A leucine sits in a loop on the target's surface, a few residues from a phenylalanine, and offers a binder an oily side chain to pack against. The target is an archaeal desulfoferrodoxin ferrous iron-binding domain-containing protein, and the binder is a helical miniprotein of 94 residues. Every structure and binding outcome here is computed, not measured.

The target's sequence: MTCEKDIQCGVNTPHTEKVEDMSDLEKKHAVLIECPDKVKKGELFEVEIRVGEYLVHPNKLSHFIEWMELYQEETFISRISLTPEKSHYIFKTSLKLEHEHPLKARVRCNLHGVWEAKKEIEVI

The starting binder: QTIAEQLRELAREVGDDRFDADASRRMKAIVAALGFHSDSPGLLGYTYAPIRRNPYFDQLVGNPEALRDLLADVREDEPDPLAQRAIARRARLQ

That leucine is the target's L61. Each step makes a pair of replacements in the best design so far, initially the starting binder.

Would L70P/E76Y tighten or loosen the predicted grip? In the binder's fifth helix, L70 rests on the target's S62 and L111, while E76 forms a salt bridge with its K28. It loosens it greatly, and no reliable bound structure emerges. Proline lacks the backbone NH that a helix needs, so it is the natural suspect, though the charge pair goes too.

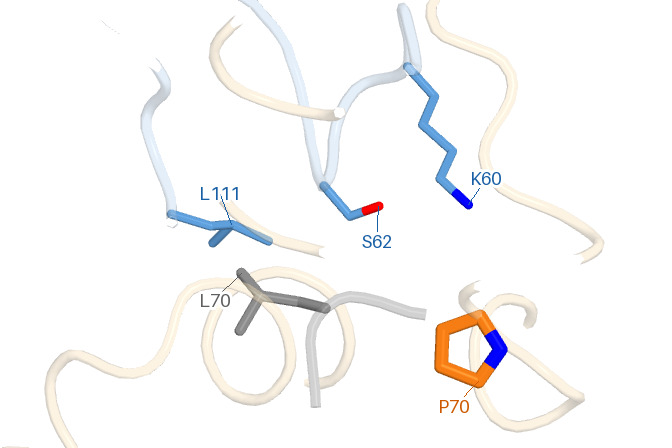
L70P laid onto the earlier pose, with the old side chain gray, the new one orange, and target K60, S62 and L111 blue. Throughout, dashed lines are the polar contacts of just the one model drawn; the discussion ignores those that don't recur across predictions.

What's the verdict on D73Q/E76Y? Binder D73 pairs with the charge of target K60 and hydrogen-bonds to H63 and H112, while E76 pairs with K28. Unfavorable, with weaker predicted binding. The binder shifts, bringing its D69 against target S62. Q73 leans on target L111, and Y76 finds no lasting partner. Giving up both salt bridges together probably accounts for the loss.

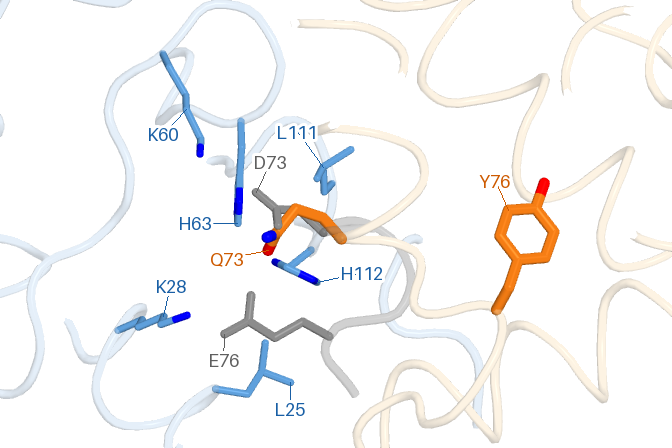
D73Q/E76Y with target K28, K60, H63, L111 and H112.

Does L60R/R92L reduce binding? L60, in the binder's fourth helix, only grazes target L61 and S62, and R92, in the sixth, has no regular partner on the target. Yes, predicted binding falls sharply, leaving no trustworthy pose. Such slight contacts don't explain the result, though the leucine may support the binder's own fold.

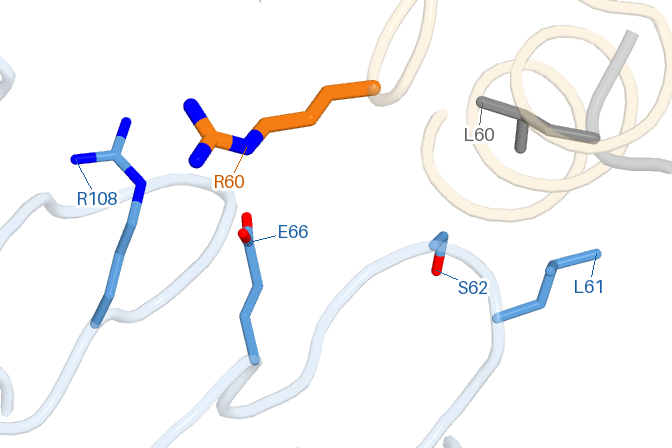
L60R laid onto the earlier pose, with target L61, S62, E66 and R108.

What's the binding verdict on Q59W/R92M? Binder Q59 lies against target L61, while R92 stays clear of the interface. Unfavorable: far weaker predicted binding, with no convincing placement. Tryptophan might seem a good partner for leucine, but its rigid rings may not fit where a flexible glutamine does. R92M could also contribute.

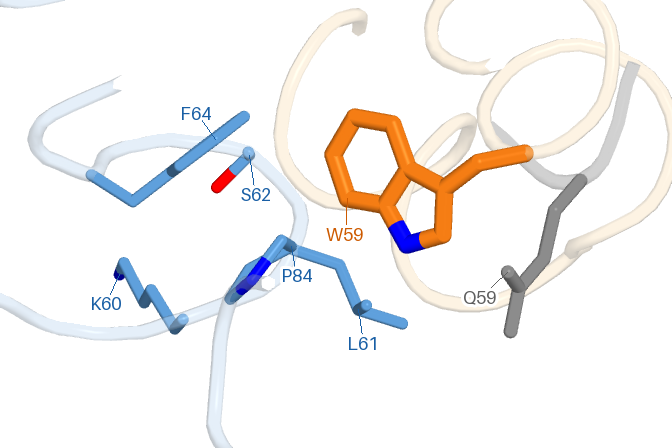
Q59W with target K60, L61, S62, F64 and P84.

Is R53L/L60G a stronger binder than the best design so far? R53, in the binder's third helix, sits near the like charge of target R108, and L60 brushes L61 and S62. No, it is predicted to be much weaker, and its position is uncertain. Any relief of repulsion may be outweighed by the glycine, which tends to destabilize helices.

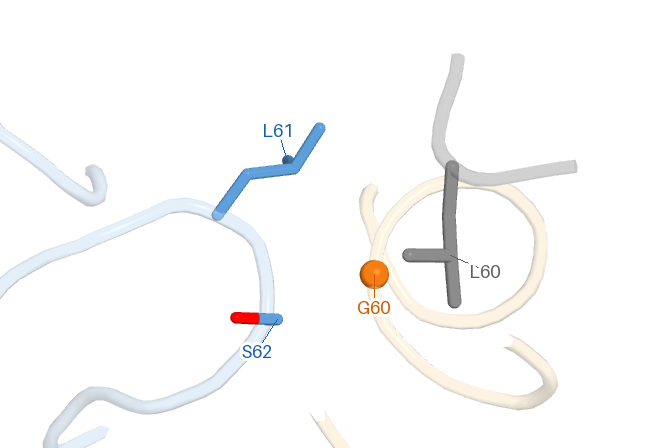
L60G with target L61 and S62.

Would P50L/R92D tighten or loosen the grip? The binder's P50, in the third helix, packs against target L111, and R92 has no steady contact. Tighten it, the prediction says, and both replacements carry forward. L50 keeps the L111 contact, while D92 stays off the target. The pose adjusts, bringing binder D73 against L111 and binder D77 against target H112. Leucine likely suits both the helix and its oily neighbor, though it was not tested alone.

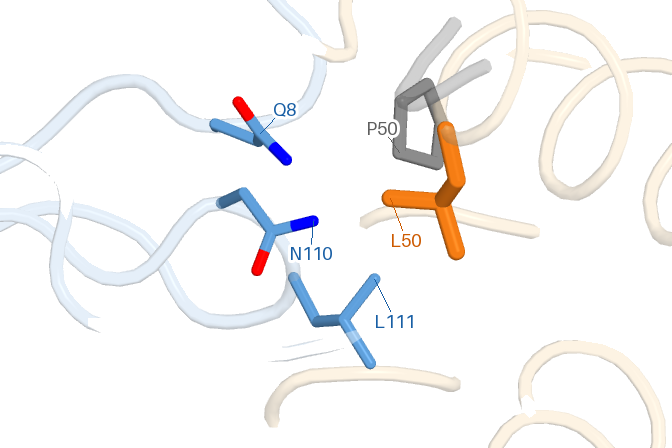
P50L with target Q8, N110 and L111.

What's the verdict on N54H/Y56F? In the loop after the binder's third helix, N54 hydrogen-bonds to the backbone of target L61, and Y56 touches L61, F64 and P84. Favorable: predicted binding improves, and this becomes the best design so far. H54 keeps the hydrogen bond and adds packing on target F64. F56 lies against F64, T83 and P84, and binder N63 now meets L61. Together, the added ring and the dropped hydroxyl plausibly fit this largely nonpolar patch better.

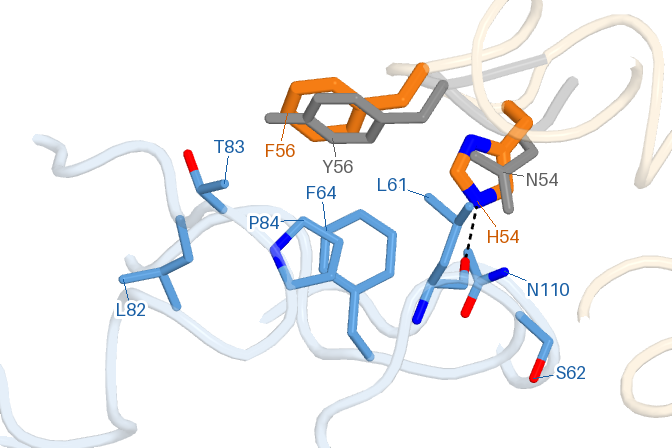
N54H/Y56F with target L61, F64, T83 and P84.

Does A66I/D69H reduce binding? In the binder's fifth helix, A66 sits against target L61, and D69 skims K60 and S62. Yes, by a wide margin in the prediction. I66 hardly reaches L61, while H69 packs on it and hydrogen-bonds to target E85. The binder moves, its Q59 and N63 leaving L61 and its Y46 leaving target I7. The new contacts seem to come at the expense of a better overall fit.

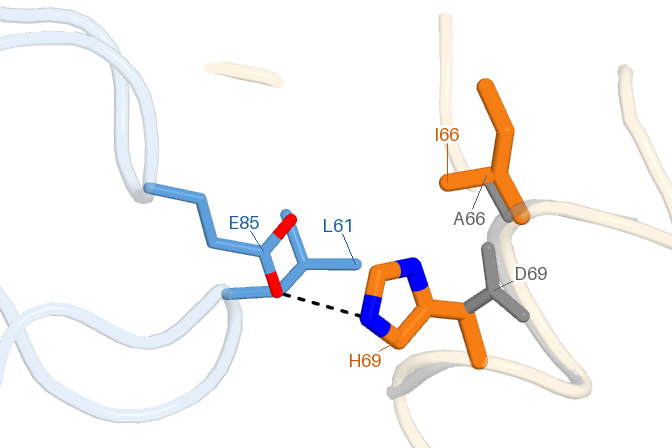
A66I/D69H, the old binder laid onto the new pose, with target L61 and E85.

What's the binding verdict on A49Y/F56L? Binder A49 touches target I7, and F56 covers F64, T83 and P84. Indifferent: no real predicted change, so neither replacement is kept. Y49 rests on target Q8, and L56 on L61 and P84. Position 56 may accept a nonpolar side chain without a ring, unless the two replacements offset each other.

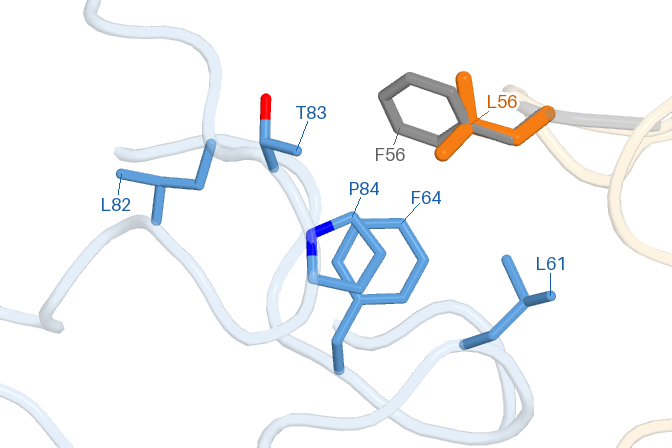
F56L with target L61, F64, T83 and P84.

Is A66V/D73L stronger than the best design so far? Binder A66 contacts target L61, while D73 hydrogen-bonds to H63 and packs against L111. No, it is predicted to be equivalent, and is set aside. V66 touches L61 and S62, and L73 lies against H63 and L111. Nonpolar packing may compensate for the lost hydrogen bond, so the acid at 73 looks dispensable in this pose.

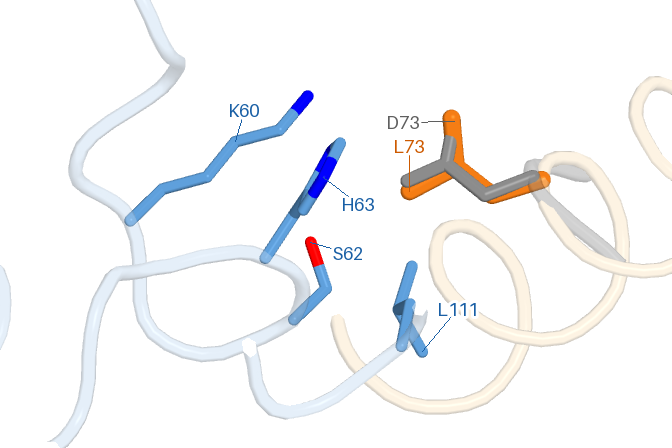
D73L with target K60, S62, H63 and L111.

Would L82R/R89G tighten or loosen the grip? In the binder's sixth helix, L82 grazes target N12 and H112, and R89 hydrogen-bonds to the backbone of C3. Neither, likely: predicted binding is level, and the design stays as it was. R82 hydrogen-bonds to target N12 and packs on W115, while G89 loses touch. One attachment may simply be traded for another.

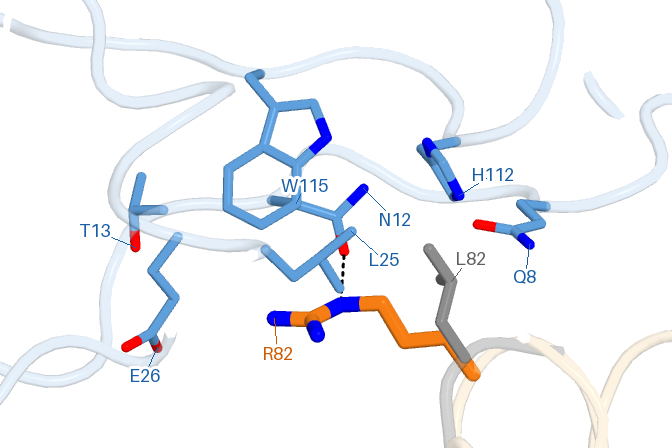
L82R with target N12, H112 and W115.

What's the verdict on L50Q/D69H? Binder L50 nestles against target I7 and L111, and D69 is only just in reach of K60 and S62. Unfavorable, with much weaker predicted binding and no dependable pose. A polar amide probably suits those oily neighbors poorly. But D69H has now appeared in two large losses, so the blame cannot be assigned.

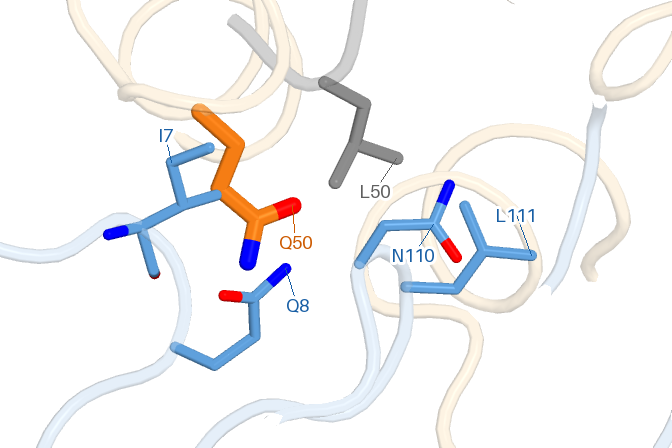
L50Q laid onto the earlier pose, with target I7, Q8, N110 and L111.

Does L60K/L82Y reduce binding? Both binder leucines make only glancing contact, L60 with target L61 and L82 with N12 and H112. Yes, predicted binding drops steeply. K60 packs on target L61 and Y82 on I7, but the pose shifts. Binder D73 gains a salt bridge to the target's own K60, while Y46 loses I7, F56 loses T83 and N63 loses L61. The disturbed packing seems to cost more than the new contacts return.

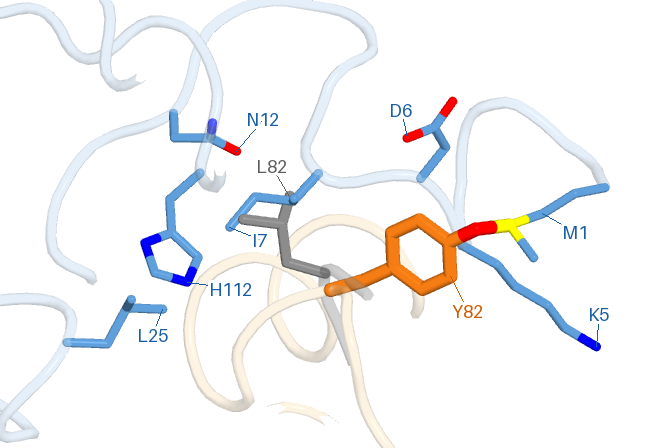
L82Y with target I7, N12 and H112.

What's the binding verdict on P55N/R89L? P55, in the binder's loop, rests on target F64 and E66, and R89 bonds to the C3 backbone. Unfavorable: far weaker predicted binding, without a credible pose. Since R89G was tolerated alongside L82R, suspicion leans toward losing the proline, whose ring both packs and stiffens the loop.

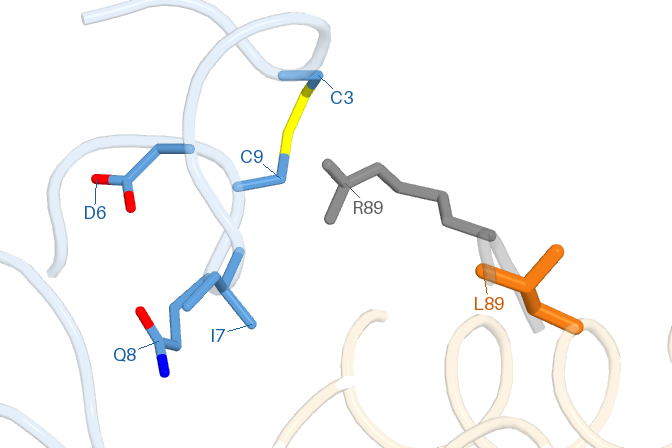
R89L laid onto the earlier pose, with target C3, D6, I7, Q8 and C9.

Is P55K/R89D stronger than the best design so far? Again, binder P55 starts against target F64 and E66, and R89 at C3. No, it is predicted to be weaker. K55 only brushes target F64, E66, S81 and L82, forming no salt bridge, and D89 drifts near the like-charged target D6. Binder Y46 and N63 also lose their contacts. This fits a role for the proline, although charge repulsion could contribute.

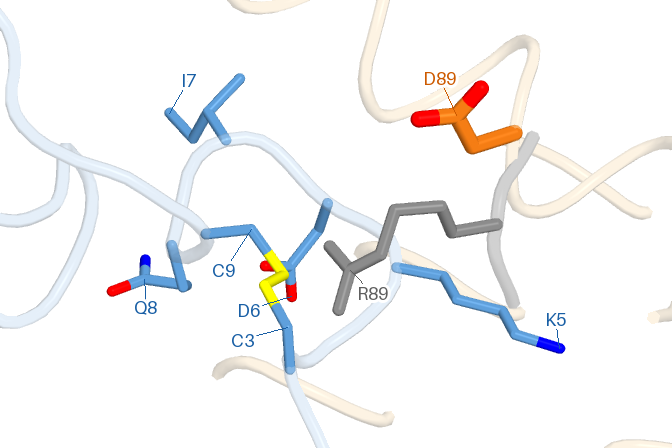
R89D with target C3, K5, D6 and I7.

Would H54N/F56R tighten or loosen the grip? Binder H54 bonds to the backbone of target L61 and packs on F64, while F56 touches F64, T83 and P84. Loosen it, according to the prediction. N54 retains the backbone bond, and R56 packs on L61 and P84 and hydrogen-bonds to T83. Neither now covers F64, and a charged group is probably a poor exchange on this nonpolar patch.

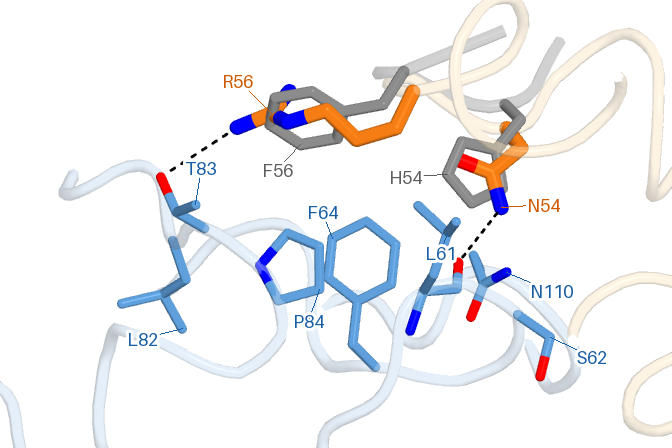
H54N/F56R with target L61, F64, T83 and P84.

What's the verdict on L60S/D77Q? Binder L60 is at the fringe of target L61, while D77, in the fifth helix, hydrogen-bonds to H112 and packs against it. Unfavorable, with a large predicted loss. S60 stays at the fringe, and Q77 only skims target L111 and H112. The missing hydrogen bond may matter, but every variant lacking L60 has fared badly, hinting at a structural role for that leucine.

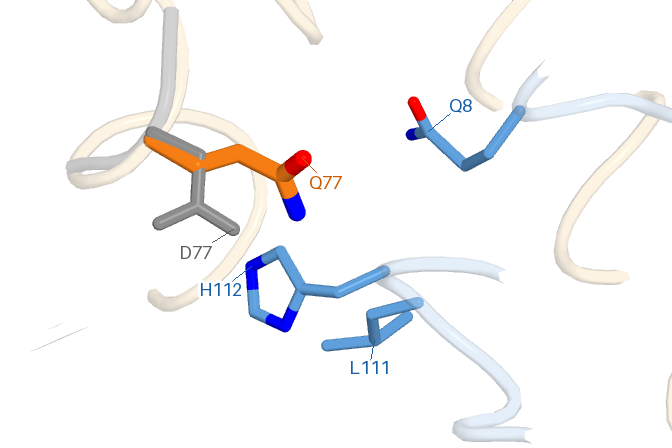
D77Q with target Q8, L111 and H112.

The best design overall carries P50L/N54H/Y56F/R92D. It is predicted to bind far better than the starting binder, with a confidently modelled interface.

Its sequence: QTIAEQLRELAREVGDDRFDADASRRMKAIVAALGFHSDSPGLLGYTYALIRRHPFFDQLVGNPEALRDLLADVREDEPDPLAQRAIARRADLQ

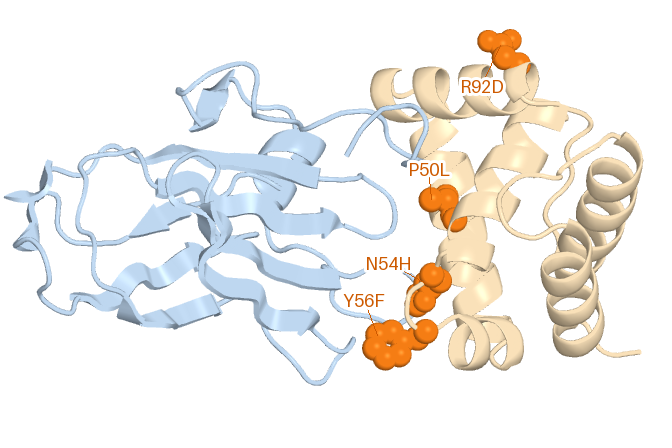
The final complex, with the target pale blue, the binder pale orange, and side chains that differ from the start as orange spheres.

The predictions favor a binder that covers two largely nonpolar patches. At the target's L61, F64 and P84, they favor binder H54 for its backbone hydrogen bond and ring packing, a rigid P55, and a nonpolar residue such as phenylalanine or perhaps leucine at 56. Binder Q59, N63 and a small residue at 66 complete the packing around L61.

At the target's I7 and L111, they favor leucine at binder position 50, supported by Y46, A49, R53 and L70. Alongside, binder D77 hydrogen-bonds to target H112 and D73 to H63, though leucine can apparently serve at 73. The bond from binder R89 to target C3 looks tradable.

Because replacements came in pairs, the cautions are inferences. The predictions argue against proline or glycine in the contacting helices at 70 and 60, polar or charged substitutes at 50, 55 and 56, tryptophan at 59 and histidine at 69. They also favor keeping binder L60, however little of the target it touches.